The binder covers a patch of strands and loops, edged by helices, on a VOC domain-containing protein from Pseudomonadota. The patch has several acidic side chains, along with a phenylalanine and a histidine.

Target sequence: MKLKFSHVDVLVEDLEEACRYYARVFSARISKTLDWQRDGLHVRYAIVMFGAKRLMLVQPFTGNLKALMDSNGEGTIYRHCYSTPDIEAAYDELIDAGVQPENENGKPLSRDNLQSPSGTRIIWLPKRFGHFSIELLEEKELEAFIKDAFAEEPAQIF

The starting design is a helical minibinder of 92 residues: SRAARRAINKAQSKLAEMAIELGKKYGLTDAEIEEVIARAFSKLKKLILEHGGDTDDPEILEKIYEESVKELEEVVEELKERARRRRRRRRR

The two are predicted to dock like this:
């Protein structure tokens, strides 16, 4: 399985303030603010690029991520994210290794149901070492998602 | 100030939780619930600016929150009707 490190997901209490900090202190590029609403989970997030590193800053408002931030504090890294050039091959290699891939809710993910709300195919690995989560994303779809996150806001409101 | 920002973030969490609860009650999709939250947050931000920016005055915060809840409820009613019409068209 060929993997490239993409980013980590970091919980923050105030997304705007955190983004301003990274922009001011590190001259980081900040993406537009993005929303995620699914299955009782609502978060706002942004991609921050500085040096050779990429972070996803996540402000949770509801659900398990809000509970995790309330218990573990701001700055908790809860997910490591990798890209793969072939997500279906990665799925099959996980199965062959005796690892059952999961959806975002920690339920078994079938090969036919590789889905993402953003159109990026994503696989989650079972948690084994605490609350730590590993996420695999299809490389080309992730690259397109990141490019779009840094594009100017389209006139979709009208 | 930090106290004002924390109070506003708490209001946002309460609005988001309410939108999810009402969305579940009325069978709204995840995308529709996201729209409810986005419009409620936009209203909240607009009201904060109308009161001169971030504030930790509890009376102003409560009024701003109550007005944001009204916006949230109006959006839910709008989307509830849209969802009913969409469902009927698909079944004909």
């Amino acid at each position: 399985m060929k993997l490239k490190f993409s980013h980590v997901d970091v919980l923050v209490e105030d997304l705007e303030e955190a983004c301003r900090y990274y922009a001011r202190v590190f001259s980081a590029r900040i993406s537009k603010t993005l929303d995620w609403q699914r299955d009782g989970l609502h978060v706002r997030y942004a991609i921050v690029m500085f040096g050779a590193k990429r972070l996803m800053l996540v402000q949770p408002f509801t659900g398990n991520l809000k509970a995790l931030m309330d218990s573990n504090g701001e700055g908790t890294i809860y997910r490591h994210c990798y890209s793969t050039p072939d997500i279906e091959a990665a799925y099959d290699e996980l199965i062959d290794a005796g690892v059952q891939p999961e959806n975002e809710n920690g339920k078994p993910l079938s090969r036919d149901n590789l889905q993402s709300p953003s159109g990026t195919r994503i696989i989650w690995l079972p948690k084994r070492f605490g609350h730590f989560s590993i996420e695999l994303l299809e490389e080309k779809e992730l690259e397109a998602f990141i490019k779009d996150a840094f594009a100017e806001e389209p006139a979709q409101i009208f | 100030s930090r106290a004002a920002r924390r109070a506003i973030n708490k209001a946002q969490s309460k609005l988001a939780e309410m939108a999810i609860e009402l969305g579940k009650k009325y069978g709204l999709t995840d995308a529709e619930i996201e729209e409810v939250i986005a419009r409620a947050f936009s209203k909240l931000k607009k009201l904060i600016l109308e009161h001169g920016g971030d504030t930790d005055d509890p009376e102003i915060l409560e009024k701003i929150y109550e007005e944001s809840v009204k916006e949230l409820e109006e959006v839910v009613e709008e989307l509830k009707e849209r969802a009913r019409r969409r469902r009927r068209r698909r079944r004909r």

All structures are computed, and each outcome describes the quality of a predicted interface, untested by experiment. Every variant is made from the reference, the best design so far, and mutated positions are always the binder's.

## Variant 1: position 5

R to E at position 5 is expected to weaken the complex greatly. In the reference, R5 on helix 1 forms a salt bridge with target E17, though it also lies near target R20. Glutamate probably turns that bridge into repulsion along an acidic edge.

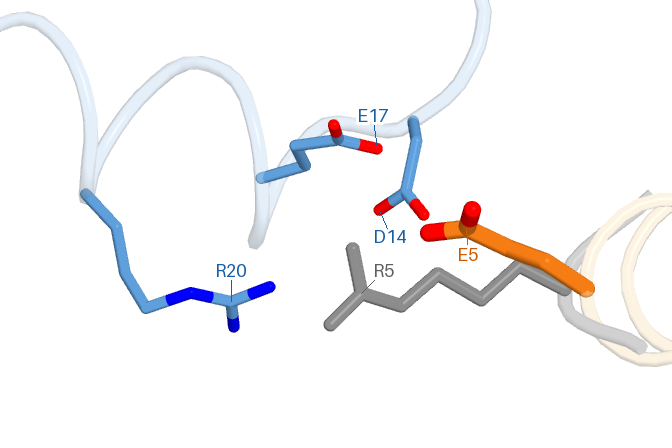
R to E at position 5, overlaid on the reference pose, with the old side chain gray, the new one orange and target D14, E17 and R20 blue. Throughout, dashed lines are the polar contacts of just the one model drawn; some don't hold up in repeat predictions, and the text doesn't count them.

## Variant 2: position 30

Given D to Y at position 30, the binder is predicted to bind far worse. D30 on helix 2 rests against target R38 and hydrogen bonds to the backbone of target D39, despite their shared negative charge. The variant has no reliable pose, but a bulky ring may fit this polar contact poorly.

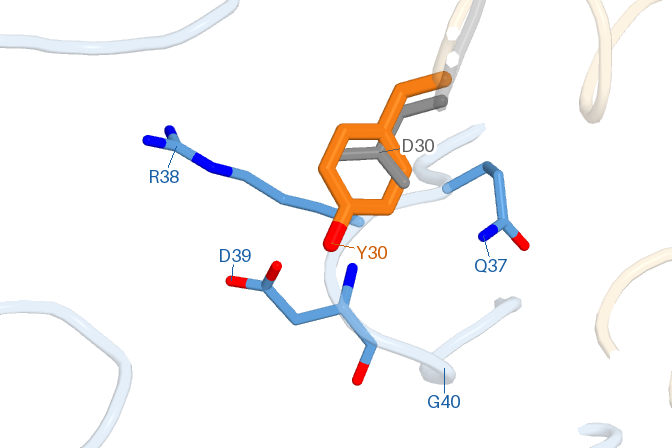
D to Y at position 30, overlaid on the reference pose beside target Q37, R38 and D39.

## Variant 3: positions 17 and 37

If you mutate E to R at position 17 and I to K at position 37, predicted binding drops sharply. Binder E17 lies against target T62, and I37 against target H42. Lysine may bring charge into a spot suited to nonpolar packing, although either mutation could be responsible.

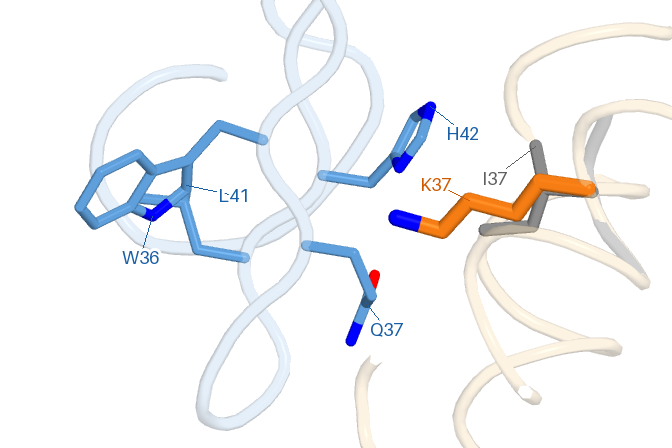
I to K at position 37, overlaid on the reference pose near target Q37 and H42.

## Variant 4: position 17

Between the reference and the variant with E to S at position 17, the better predicted binder is the reference. Serine is probably too short to preserve the packing that glutamate makes with target T62, and it is also less favorable in a helix.

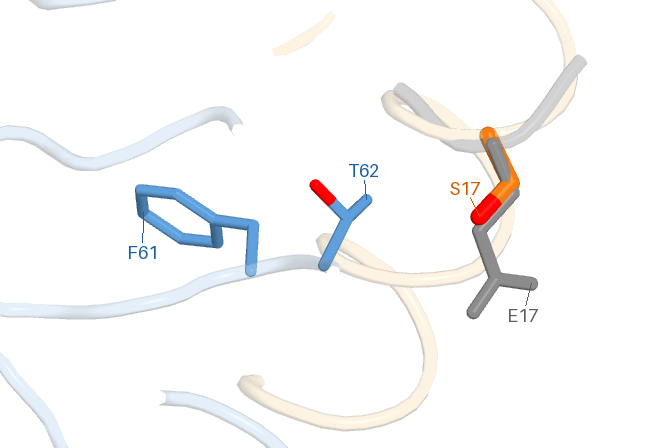
E to S at position 17, with target F61 and T62.

## Variant 5: positions 9 and 33

With N to K at position 9 and I to E at position 33, modelled affinity falls steeply. N9 hydrogen bonds to the backbone of target E13, while I33 leans on target Q37. Lysine may overshoot the hydrogen bond and glutamate may pack poorly, but the two effects cannot be separated.

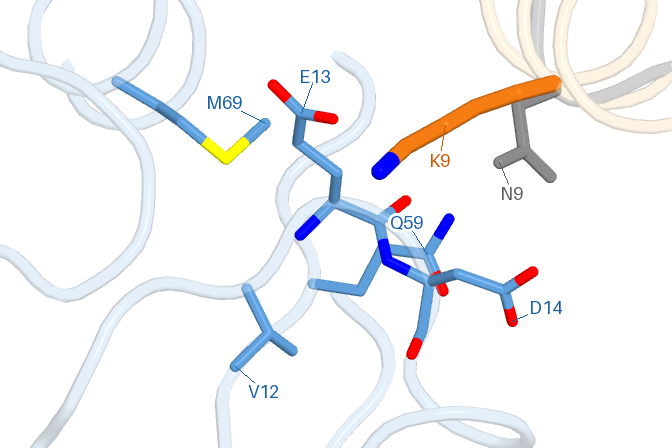
N to K at position 9, overlaid on the reference pose near target E13, D14 and Q59.

## Variant 6: position 20

I to D at position 20 is expected to make the complex much weaker. I20 on helix 1 covers G40 and T62, both in target loops. Aspartate offers less nonpolar surface and would probably pay a penalty for shedding water there.

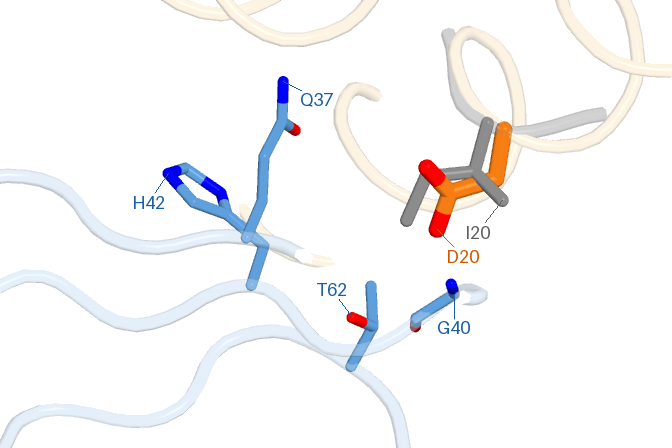
I to D at position 20, with target Q37, G40, H42 and T62.

## Variant 7: positions 16 and 34

A binder given A to W at position 16 and E to H at position 34 is predicted to bind much worse. A16 only grazes target F61 and T62, while E34 contacts target Q37 near the target's like-charged D35. Tryptophan may be too large for the space, though the histidine could also contribute.

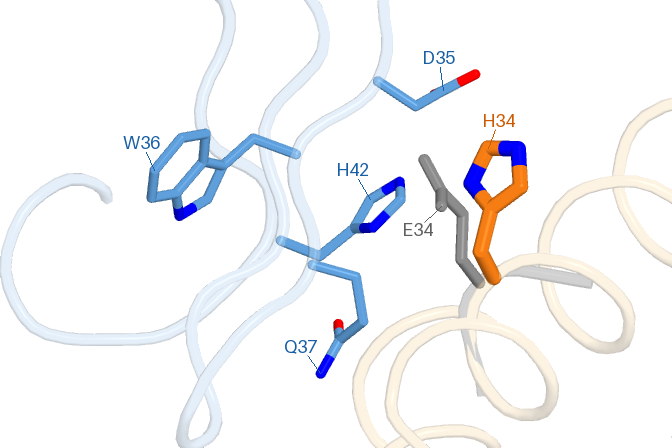
E to H at position 34, overlaid on the reference pose beside target D35 and Q37.

## Variant 8: position 16

If you mutate A to S at position 16, predicted binding goes up greatly. Where alanine merely brushes target F61 and T62, serine hydrogen bonds to target H42. Binder F41 also gains packing against that histidine. The hydroxyl seems to give H42 a polar partner while adding very little bulk. This variant becomes the reference.

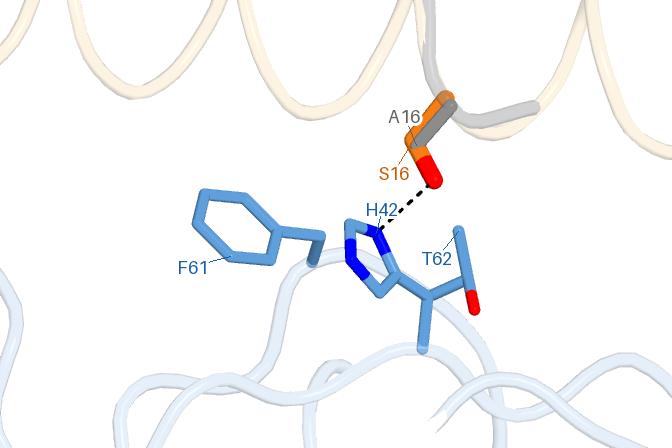
A to S at position 16, with target H42, F61 and T62.

## Variant 9: positions 12 and 20

Between the reference and the variant with Q to L at position 12 and I to T at position 20, the reference is by far the better predicted binder. Q12 lies against target F61, and I20 now touches target Q37, G40 and T62. Threonine, like aspartate earlier, may supply too little nonpolar surface, but the leucine's share of the loss is unknown.

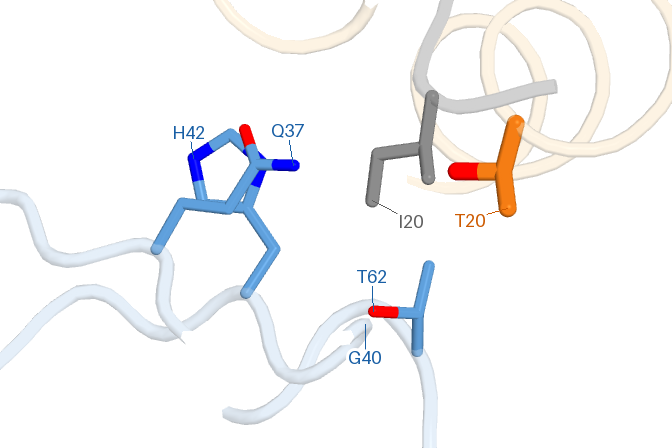
I to T at position 20, with target Q37, G40, H42 and T62.

## Variant 10: position 48

With I to Y at position 48, computed affinity rises. I48 on helix 2 has no lasting contact with the target, whereas tyrosine meets target F158, plausibly because its ring reaches farther. Binder R5 also gains a salt bridge with target E16, and binder N9 settles against target D14. Y48 joins S16 in the reference.

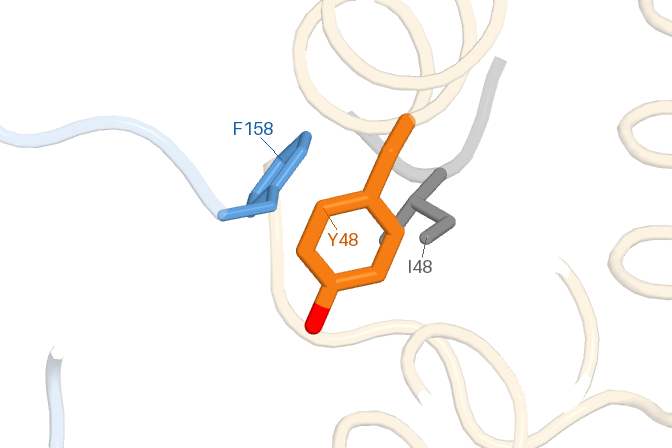
I to Y at position 48, with target F158.

## Variant 11: position 38

A to Q at position 38 is expected to leave the strength of the complex about the same. Alanine makes no consistent contact, and glutamine only skims target D35 and R44, apparently too lightly to matter. The reference keeps A38.

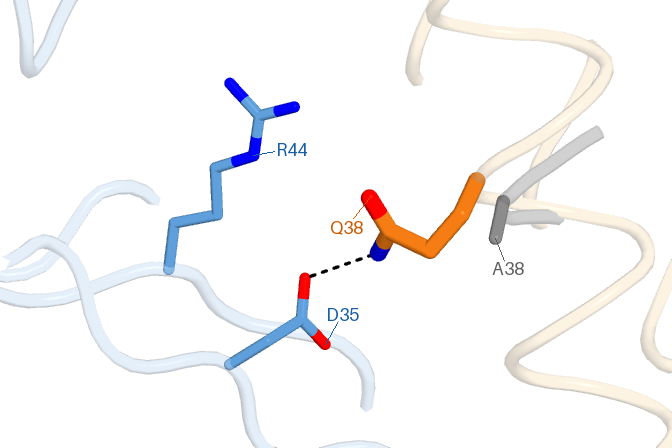
A to Q at position 38, with target D35 and R44.

## Variant 12: positions 6 and 30

Given R to E at position 6 and D to F at position 30, the binder is predicted to bind far worse. R6 forms a salt bridge with target E13, which glutamate would likely repel. D30 sits against target R38, where tyrosine has already fared badly, so both mutations are plausible causes.

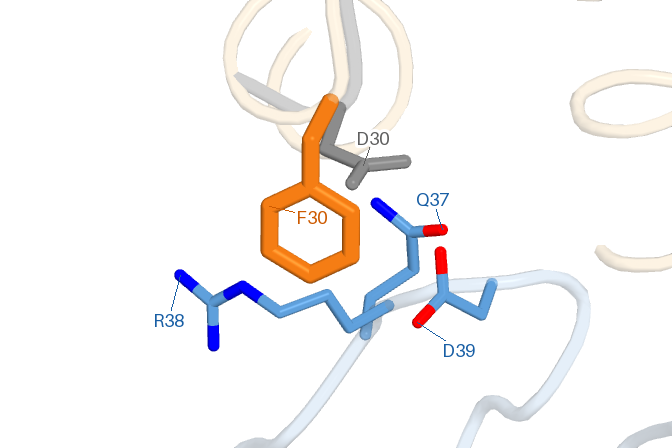
D to F at position 30, overlaid on the reference pose beside target Q37, R38 and D39.

## Variant 13: position 17

If you mutate E to P at position 17, predicted binding goes down sharply. Proline keeps the contact with target T62, but binder S13 loses both its packing with target F61 and its hydrogen bond to that residue's backbone. Binder N9 loses a hydrogen bond to target Q59. Lacking a backbone NH, proline probably distorts the preceding turns of helix 1.

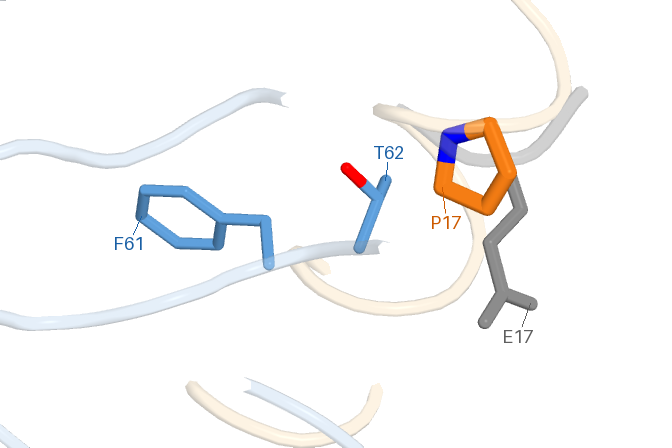
E to P at position 17, with target F61 and T62.

## Variant 14: positions 6 and 33

Set against the variant with R to N at position 6 and I to V at position 33, the reference is much the better predicted binder. Neutral asparagine cannot keep the salt bridge to target E13, and valine has one carbon fewer to lay against target Q37. Neither mutation is tested alone.

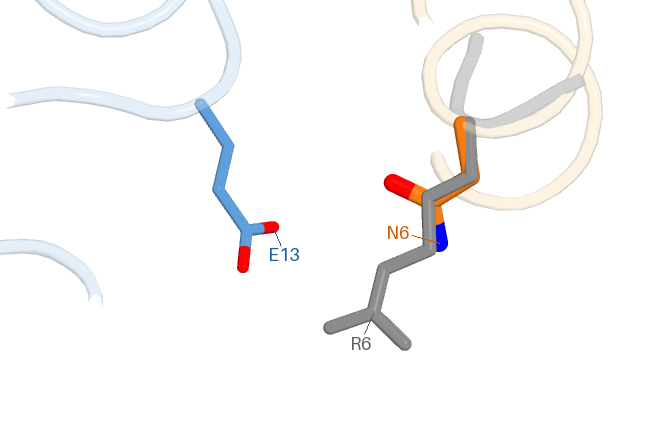
R to N at position 6, overlaid on the reference pose beside target E13.

## Variant 15: position 49

With L to E at position 49, modelled affinity stays about where it was. Neither side chain keeps up a contact with the target, which probably explains why this helix 2 position tolerates a new charge. The mutation is not carried forward.

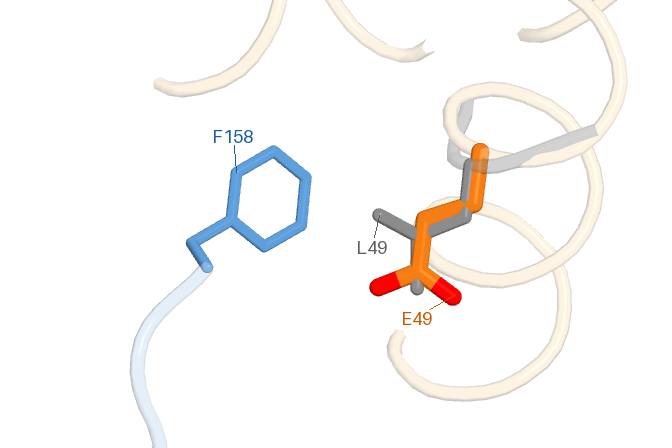
L to E at position 49, with target F158.

## Variant 16: positions 34 and 88

Together, E to S at position 34 and R to G at position 88 are expected to strengthen the complex. Serine removes a negative charge near target D35 and hydrogen bonds to target Q37. Position 88 on helix 3 has no stable target contact before or after. The contacts point toward S34, but no variant isolates it. Both mutations are kept.

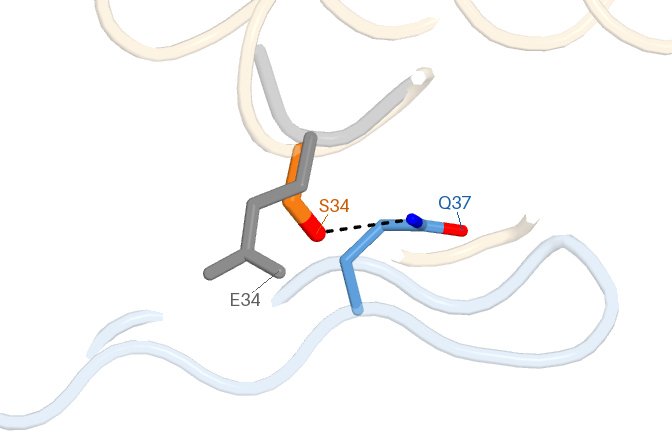
E to S at position 34, with target Q37.

## The resulting design

Variant 16 is the best overall, with far better predicted binding than the start and a confidently modelled interface. It carries S16, S34, Y48 and G88.

Final sequence: SRAARRAINKAQSKLSEMAIELGKKYGLTDAEISEVIARAFSKLKKLYLEHGGDTDDPEILEKIYEESVKELEEVVEELKERARRRRGRRRR

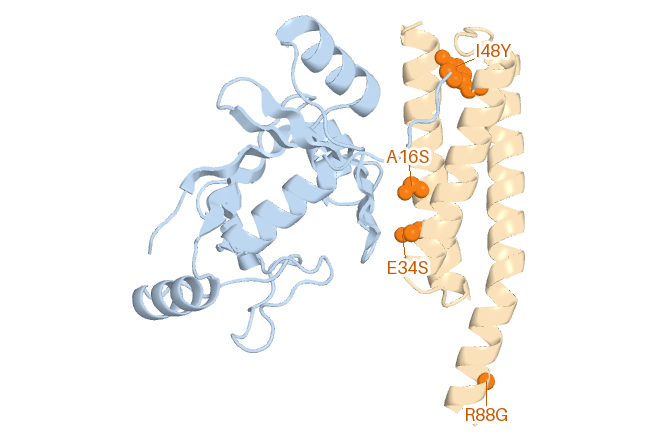
The final complex, with the target pale blue, the binder pale orange and side chains that differ from the start as orange spheres.

## What this target wants from a binder

On helix 1, the predictions favor arginine at position 5, and probably at 6, facing the target's acidic edge. In the final model R5 pairs with target D14 and E16, and N9 hydrogen bonds to target D14 and Q59. Binder Q12 and S13 hold target F61, and a small hydroxyl at position 16 engages target H42. Glutamate at 17 and nonpolar isoleucine at 20 cover target T62.

On helix 2, they favor aspartate over an aromatic ring at position 30. Nonpolar I33 and small, neutral S34 meet target Q37, while hydrophobic I37 and F41 lie against target H42. The evidence for positions 6, 9, 12, 33, 34 and 37 comes only from paired mutations, and for 13 and 41 from contacts alone. Tyrosine is favored at 48, although its contact with target F158 is not among those of the final interface. Positions 38 and 49 tolerate the mutations tried.

The predictions argue against acidic residues at positions 5 and 20, aromatic rings at 30, and serine or especially proline at 17. Less certainly, they also disfavor bulk at 16 and charge at 33 or 37.